# A Mixed Greasy and Charged Surface on a DUF4440 Protein

The target is a DUF4440 domain-containing protein from Gammaproteobacteria, and the binder is a 73-residue minibinder. The site poses a mixed chemical problem: greasy and aromatic side chains lie close to a polar helix and a cluster of basic residues. A binder must cover the first without leaving the charges of the second unanswered. Every structure and every ranking here was computed; nothing was measured in a laboratory.

Target sequence: MLEQAVYRIGANVQSNLQHAEQLLVLLQSAINQRNWSLFSSCFSEDAVLVNLFGQRLTGPAQLIDYQQQLIDRHQDRVWIYQLLHLQQLDLDTFLINAEQQWYQRGRQHKVGLSCTPLYVAKRQGEKWQICAGNML

Starting binder sequence: MSSKEILKKYAELYAKEVGGEAKATNYGYYYVVESGKASYELYLTRRSLEIFDDKTGDEVKKISKEEAERIVS

Backbone model:
Amino acid sequence: MLEQAVYRIGANVQSNLQHAEQLLVLLQSAINQRNWSLFSSCFSEDAVLVNLFGQRLTGPAQLIDYQQQLIDRHQDRVWIYQLLHLQQLDLDTFLINAEQQWYQRGRQHKVGLSCTPLYVAKRQGEKWQICAGNML
Amino acid sequence: MSSKEILKKYAELYAKEVGGEAKATNYGYYYVVESGKASYELYLTRRSLEIFDDKTGDEVKKISKEEAERIVS
Repeated sequence: MLEQAVYRIGANVQSNLQHAEQLLVLLQSAINQRNWSLFSSCFSEDAVLVNLFGQRLTGPAQLIDYQQQLIDRHQDRVWIYQLLHLQQLDLDTFLINAEQQWYQRGRQHKVGLSCTPLYVAKRQGEKWQICAGNML
Repeated sequence: MSSKEILKKYAELYAKEVGGEAKATNYGYYYVVESGKASYELYLTRRSLEIFDDKTGDEVKKISKEEAERIVS
């Protein structure tokens, strides 16, 4: 029983790294494509995030509104996430520390604001969603 | 002084400095200052006031929140 749980935890840690990377790729793609249905799917319905300005955002609708306002004036920019650190808290929960930056489309230098958010992701059936975060 | 008041007052001062007009965005996440063909975005994060050139995306100015508050007080 315990040994099987340890093996399952070990395999889930490797799988969670792949899932964390996939989640960031999905979120990045949703933002860059302005695909708000896909964006919403990256967050739980009860998600709570604090943005760079110290404002508390609750649920996908407020997160979409915020994200739209950040990017609507800059159609020529690409939003990029890079995974900095992954910590598994338990079988169904991990912390993602990521770096988020804008780049001018077709160029390799950073523009605009950047941050290093910390997200809490939880398993919801067969998918992982961000349920909490702080965008330091 | 609230973060929103600091940002508003600083944006108005910056607009005067560059000979332009300051406008808040919806919900006040940042300000846009326009002067002729030049355009700037002003943000007040928890730590700093940051100004970016709208066209190039380059940082024009970054000062601490405390300094920004002192300037507008």

On the target, Leu52, Phe53, Leu57 and Leu113 supply greasy surface, Asp65, Tyr66 and Gln69 line a helix, and Arg73, His74 and Arg77 form the basic cluster. Each mutant was compared with the working design, the best found so far. A mutant that ranked higher became the new working design; otherwise the old one stayed.

## 1. Tyr29Arg/Glu41Leu/Leu44Met

This mutant was strongly disfavored by the calculation. In the working design, loop residue Tyr29 packed against the target's Phe53, Gln55, Tyr66 and Gln69. Glu41, on strand 3, formed a salt bridge with target Arg73 and a hydrogen bond with His74, while nearby Leu44 only grazed Phe53. The mutant had no reliable predicted placement, so its new contacts cannot be read. Leucine's lack of a charge to pair with Arg73 may have contributed, though the three replacements were not separated.

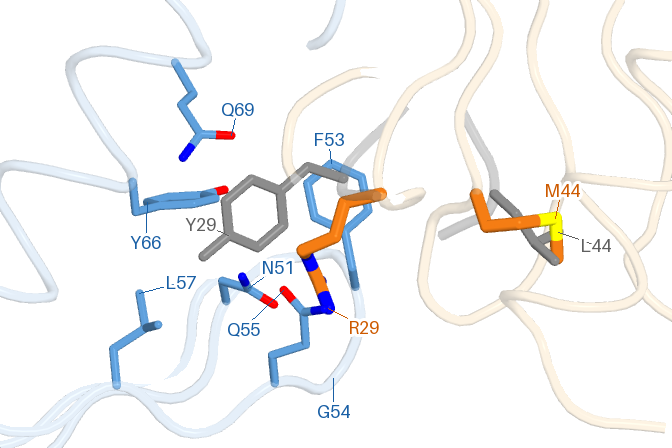
Tyr29Arg and Leu44Met near target Phe53, Gln55, Tyr66 and Gln69, laid onto the earlier pose, with old side chains gray, new ones orange and target residues blue. Only one of the repeated predictions is pictured each time, with dashes for its possible hydrogen bonds; the description keeps to bonds found in a majority of the models.

## 2. Lys4Leu/Tyr30Phe/Val32Ala

The calculation placed this mutant far lower. Lys4, on helix 1, had no steady target contact before or after. In its loop, Tyr30 had packed on target Gln69 and Arg73, and its side chain had hydrogen-bonded to the backbone of Gln69; Phe30 kept only the Arg73 packing. Val32, on strand 2, had also packed on Arg73, which Ala32 just brushed. Alanine's smaller surface may have weakened this patch, but the mutant does not isolate it.

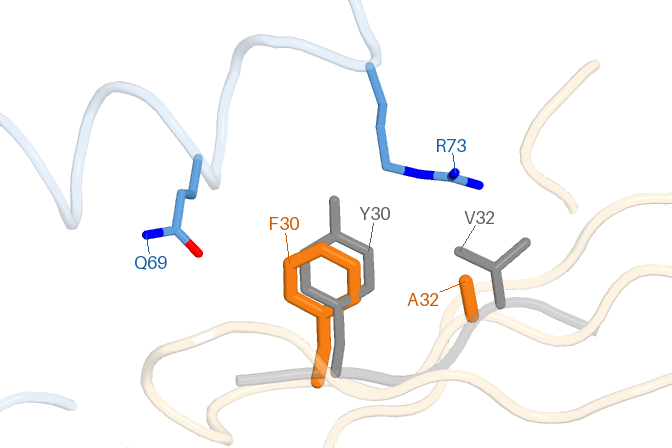
Tyr30Phe and Val32Ala beside target Gln69 and Arg73.

## 3. Lys4His/Glu50Ile/Phe52Leu

This mutant ranked lower. On strand 4, Ile50 packed on target Leu113, which Glu50 had only skimmed, but Leu52 kept Gly112 and lost the Leu113 contact that Phe52 had made. Position 4 remained without steady contact. Elsewhere, binder Glu41 exchanged its salt bridge with target Arg73 for one with Arg77 and lost its hydrogen bond to His74, and Tyr30 lost its bond to the Gln69 backbone. Leucine's lack of an aromatic ring may be part of the reason.

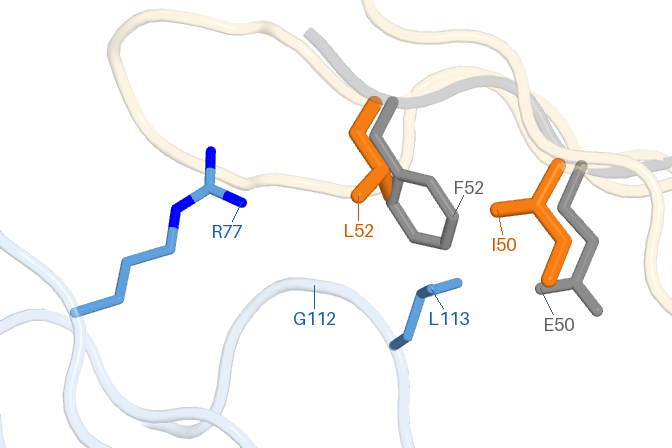
Phe52Leu and Glu50Ile beside target Arg77, Gly112 and Leu113.

## 4. Tyr29Asn/Asp54Tyr/Gly57Tyr

Again the calculation strongly disfavored the mutant, and no dependable pose emerged. Tyr29 had held its aromatic contacts with the target's Phe53 and Tyr66. Loop residue Asp54 had formed a salt bridge with target Arg73, a hydrogen bond with His74 and, through its backbone, another with Arg77. Gly57, in the same loop, had shared a backbone-to-backbone hydrogen bond with target Gly112. Tyrosine's bulk at 57 may have disturbed that close approach, but any of the three could have mattered.

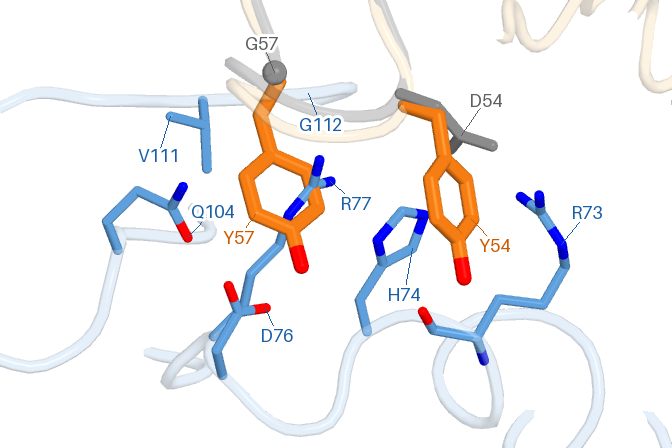
Gly57Tyr and Asp54Tyr near target Arg73, His74, Arg77 and Gly112, laid onto the earlier pose.

## 5. Thr45Ile/Arg46Gln

This pair ranked lower. Both positions lie in the loop after strand 3. Ile45 packed on target Leu52 and Phe53, where Thr45 had made only light contact. Arg46 had paired backbone-to-backbone with Leu52, packed on Gly54 and hydrogen-bonded to Asn134; Gln46 packed on target Met135 instead. Binder Tyr30 lost its hydrogen bond to the Gln69 backbone, and Glu41 and Asp54 each lost a contact with His74. The added greasy contact apparently did not repay the lost polar ones.

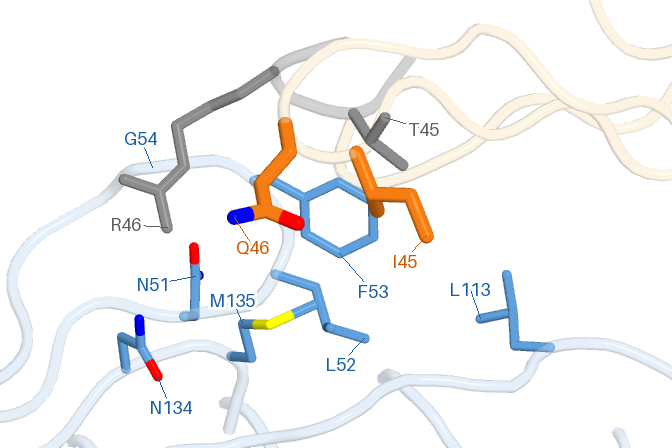
Arg46Gln and Thr45Ile among target Leu52, Phe53, Gly54, Asn134 and Met135.

## 6. Tyr27His/Tyr30Phe

This mutant ranked higher, and both replacements were carried forward. Loop residue Tyr27 had packed on target Asp65 and Gln69; His27 touched them, and Gln55, only lightly. Phe30 gave up the hydrogen bond to the Gln69 backbone and the packing on Arg73, but packed on Gln69 and Leu70. The binder's Asn26 backbone gained a hydrogen bond to Gln69, and Ser39 gained one to Arg73, while Arg46 lost its backbone pairing with Leu52. Phenylalanine's greasy ring may suit Leu70, though the two changes were not tested apart.

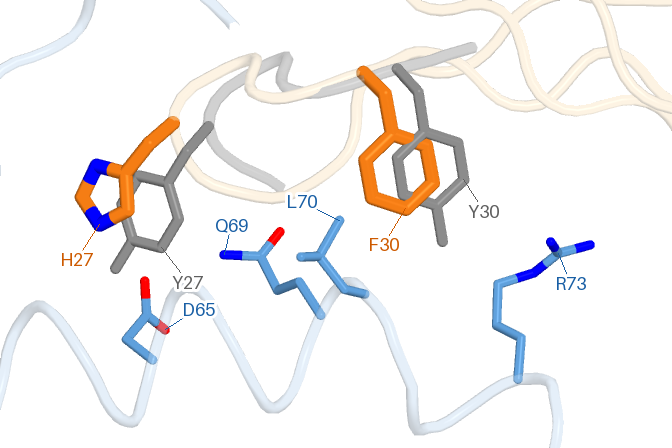
Tyr30Phe and Tyr27His beside target Asp65, Gln69, Leu70 and Arg73.

## 7. Thr25Ser/Asp54Gln

The calculation disfavored this mutant. Thr25, on strand 1, had hydrogen-bonded to target Gln69, which Ser25 merely touched. Gln54 still packed on Arg73 and His74, kept its backbone bond to Arg77 and gained a side-chain bond to the Arg73 backbone, but the salt bridge with Arg73 was gone. Binder Glu34 formed a new one there, while Glu41 no longer packed on His74. A neutral glutamine probably answers this basic patch less well than aspartate.

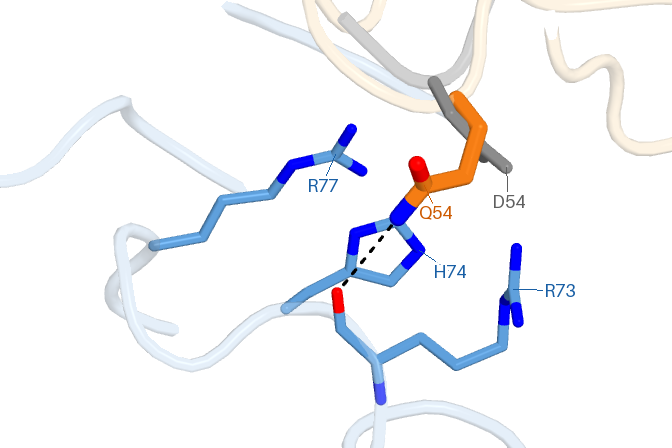
Asp54Gln beside target Arg73, His74 and Arg77.

## 8. Glu17Lys/Arg46Met/Glu50Tyr

This mutant ranked far lower. Arg46 had packed on target Gly54 and hydrogen-bonded to Asn134; Met46 held no steady contact. Tyr50 gained packing on Leu113, and binder Asn26 packed on Gln69. Position 17, on helix 1, stayed clear of the target. The loss at 46 fits a lower rank, but the contacts hardly explain so large a drop.

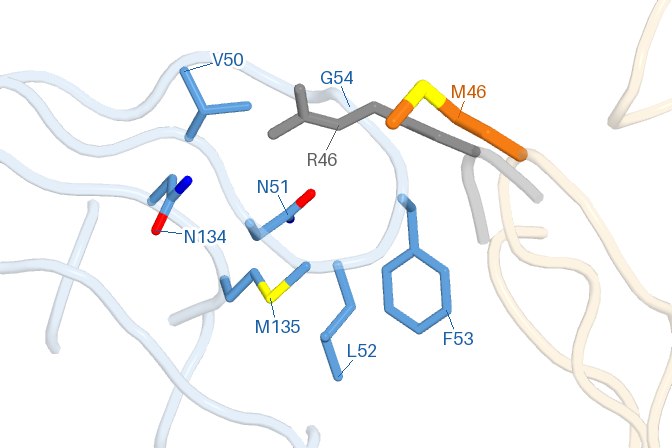
Arg46Met near target Leu52, Phe53, Gly54 and Asn134.

## 9. Glu41Asn/Thr45Leu/Arg46Asn

A far lower rank followed, with no trustworthy placement of the binder. Glu41 had packed on target Arg73 and His74, with a salt bridge to the first and a hydrogen bond to the second. Thr45 had packed on Leu52, and Arg46 had contacted Gly54 and Asn134. Asparagine is neutral and could not have kept the salt bridge, a plausible but unisolated cause.

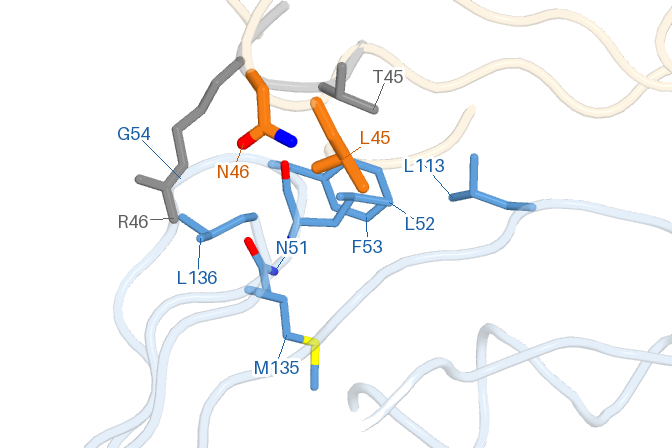
Arg46Asn and Thr45Leu near target Leu52, Phe53, Gly54 and Met135, laid onto the earlier pose.

## 10. Tyr14Leu/His27Tyr

This mutant, which restored the starting residue at 27, ranked lower. Tyr27 packed on target Gln69, where His27 had made only light contact, and Arg46 regained its backbone pairing with Leu52. Yet binder Phe30 lost Leu70, Ser39 lost its hydrogen bond to Arg73, and Asp54 stopped packing on His74. Position 14, on helix 1, had no steady contact either way. The losses elsewhere seem to have outweighed the gains.

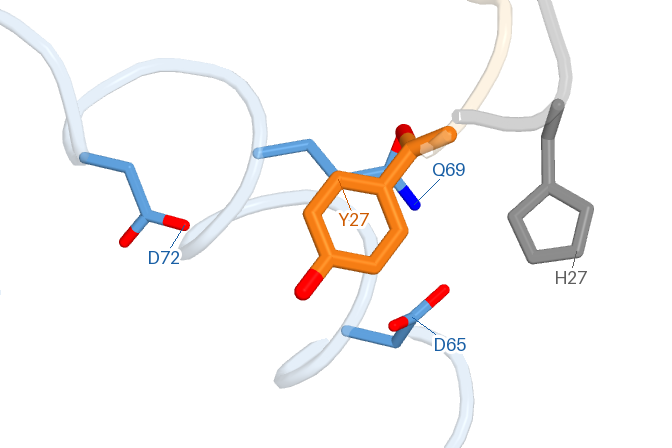
His27Tyr beside target Asp65, Gln69 and Asp72, with the old binder laid onto the new pose.

## 11. Tyr29Glu/Phe52Ala

The calculation strongly disfavored this mutant, and the predicted complex lost its definition. Tyr29 had packed on target Phe53, Gln55, Leu57, Tyr66 and Gln69, while Phe52 had covered Gly112 and Leu113. Both replacements removed an aromatic ring from a largely greasy contact, which probably hurt, although their shares cannot be divided.

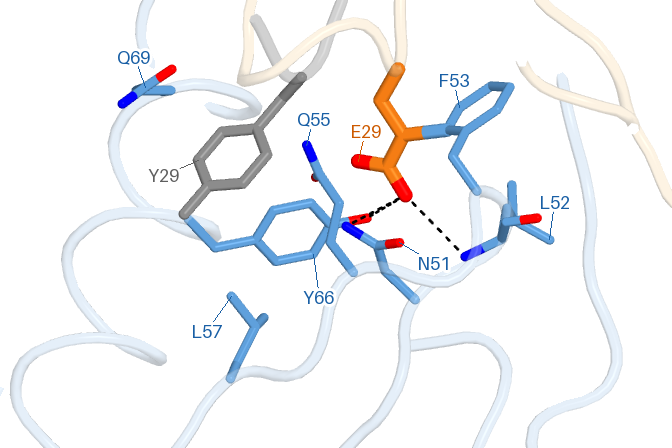
Tyr29Glu among target Phe53, Gln55, Leu57, Tyr66 and Gln69.

## 12. Leu44Val/Thr45Glu

This mutant ranked far lower, again without a reliable pose. Leu44 had only skimmed target Phe53, and Thr45 had packed on Leu52. Glutamate's charge is a poor match for leucine, which may have counted against the mutant; the slight contact at 44 offers little explanation.

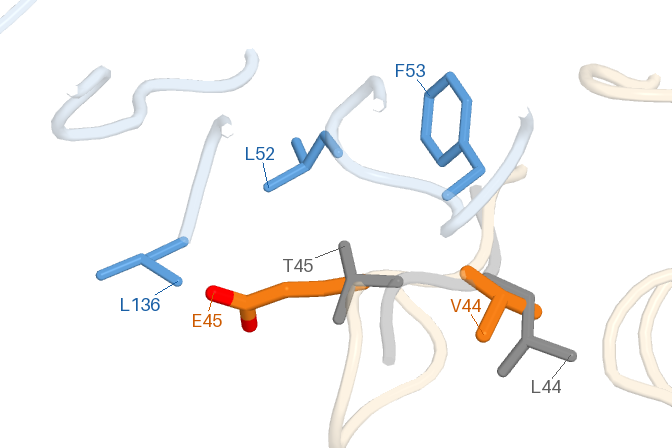
Thr45Glu and Leu44Val near target Leu52, Phe53 and Leu136, laid onto the earlier pose.

## 13. Leu44Ser/Thr56Ile/Gly57Leu

Here too the rank fell far, and the binder could not be placed with confidence. Loop residue Thr56 had lightly touched target Gln104, His109 and Val111, and Gly57 had kept its backbone pairing with Gly112. Leucine is much bulkier than glycine and may have crowded that pairing, but the mutant does not single it out.

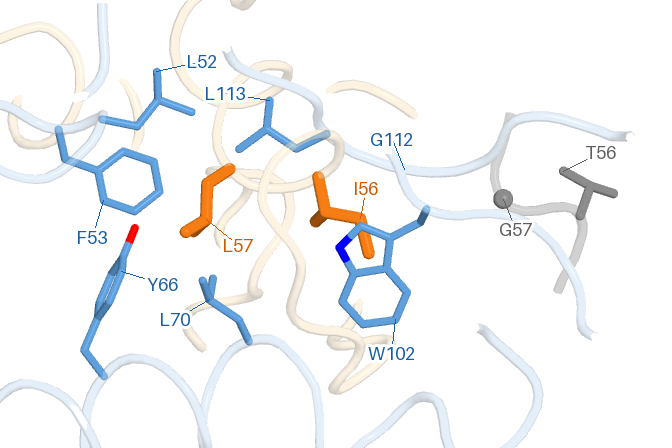
Gly57Leu and Thr56Ile near target Gly112 and Leu113, laid onto the earlier pose.

## 14. Asn26Gln/Tyr29Phe

This mutant ranked level with the working design, which was kept. Gln26, on strand 1, preserved the backbone hydrogen bond to target Gln69. Phe29 still packed on Phe53, Gln55, Tyr66 and Gln69, losing only Leu57. The aromatic ring at 29 therefore appears to matter more than the hydroxyl.

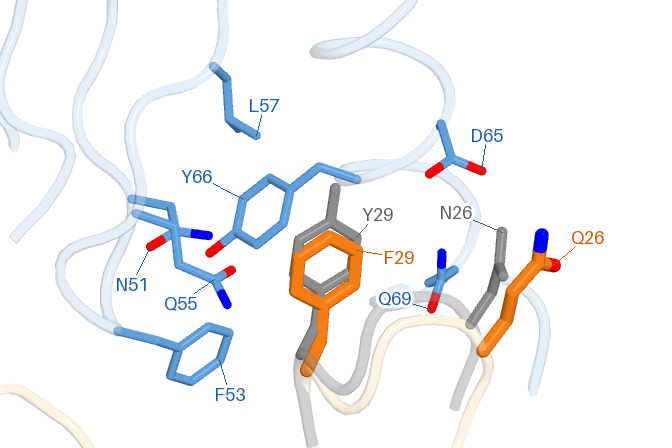
Tyr29Phe and Asn26Gln among target Phe53, Gln55, Leu57, Tyr66 and Gln69.

## 15. Lys9Arg/Gly19Ser/Arg46Met

The calculation favored this mutant, and all three replacements were carried forward. Positions 9, on helix 1, and 19, in a loop, made no steady contact. Met46 gave up the hydrogen bond to target Asn134 but paired backbone-to-backbone with Leu52 and packed on Phe53 and Gly54. Asn26 lost its backbone bond to Gln69, and Phe30 now packed on Arg73 rather than Gln69 and Leu70. Methionine's greasy side chain plausibly suits Phe53, though the same residue had found no steady contact in the mutant with Glu17Lys and Glu50Tyr.

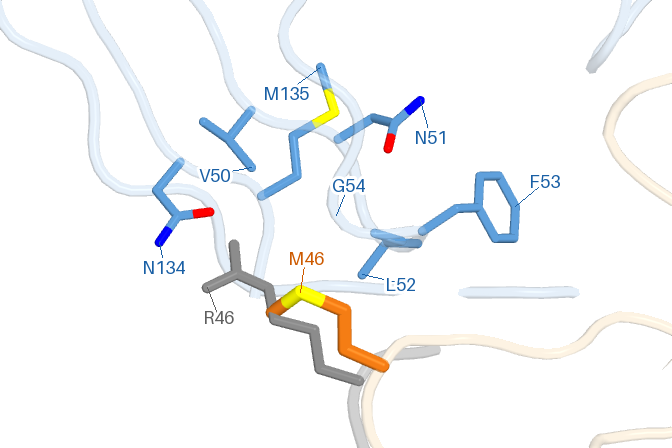
Arg46Met beside target Leu52, Phe53, Gly54 and Asn134.

## 16. Phe30Tyr/Leu44His/Arg47Met

This mutant ranked far lower. Tyr30 kept its packing on target Arg73 and gained a hydrogen bond to Asp72, and binder Tyr29 gained one to Gln55. His44 still only grazed Phe53, Met47 lost a light touch on Leu136, and Glu41 no longer packed on Arg73 and His74. The lost packing fits the direction of the result, but not clearly its size.

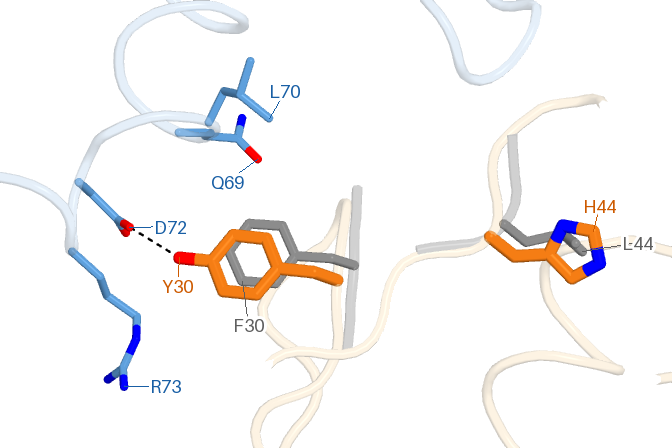
Phe30Tyr and Leu44His near target Gln69, Leu70, Asp72 and Arg73.

## 17. Tyr29Arg/Leu44Ile/Asp58Ser

The calculation strongly disfavored this mutant, whose pose could not be trusted. Tyr29 had packed on target Phe53, Gln55, Tyr66 and Gln69, Leu44 had barely met Phe53, and loop residue Asp58 had hydrogen-bonded to His109. Arginine lacks the aromatic ring that phenylalanine had preserved at 29, a likely but unisolated reason.

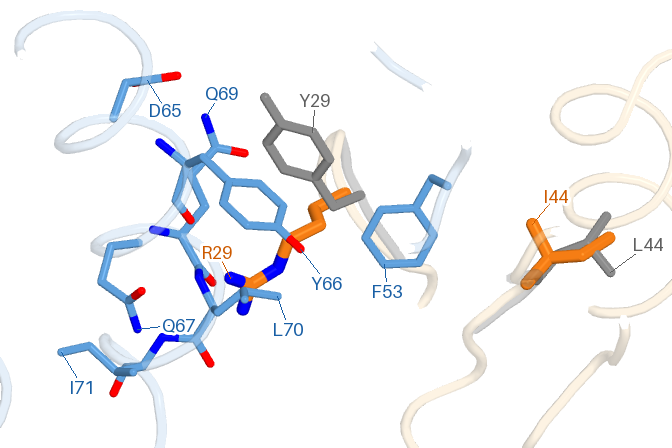
Tyr29Arg and Leu44Ile near target Phe53, Tyr66, Gln69 and Leu70, laid onto the earlier pose.

## The final design

The best design overall was the Lys9Arg/Gly19Ser/Arg46Met mutant, which also carried Tyr27His and Tyr30Phe. It ranked far higher than the starting design, and its predicted interface was confident.

Final binder sequence: MSSKEILKRYAELYAKEVSGEAKATNHGYFYVVESGKASYELYLTMRSLEIFDDKTGDEVKKISKEEAERIVS

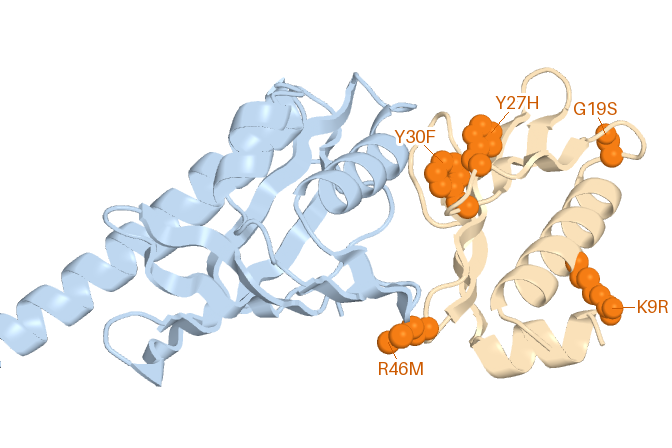
The whole final complex, with the target pale blue, the binder pale orange and the side chains that differ from the start as orange spheres.

## What this target wants from a binder

The predictions favor an aromatic residue at binder position 29, against the target's Phe53 and Tyr66. Phenylalanine served about as well as tyrosine, whereas every mutant with arginine, asparagine or glutamate there ranked far lower. They also favor phenylalanine at 52, over Gly112 and Leu113; leucine and alanine appeared only in lower-ranked mutants.

Facing Arg73 and His74, the predictions favor acids: glutamate at 41 and aspartate at 54. Neutral replacements at either position always came with a lower rank. Glycine is favored at 57, beside Gly112, where both bulky replacements accompanied large drops.

At 46, methionine is favored in the final setting, but its two mutants went opposite ways, so its partners matter. Phenylalanine at 30 and histidine at 27 rose together, and phenylalanine had also appeared in one mutant that fell far. Threonine at 45 and leucine at 44 are best left alone: every mutant that changed them ranked lower, though the slight contact at 44 does not explain why.

Most of these lessons come from combined replacements and remain provisional. One caution recurs: isoleucine or tyrosine at 50 added packing on Leu113, yet both mutants ranked lower. The predictions favor keeping the aromatic and acidic anchors together over adding greasy contact at the edges.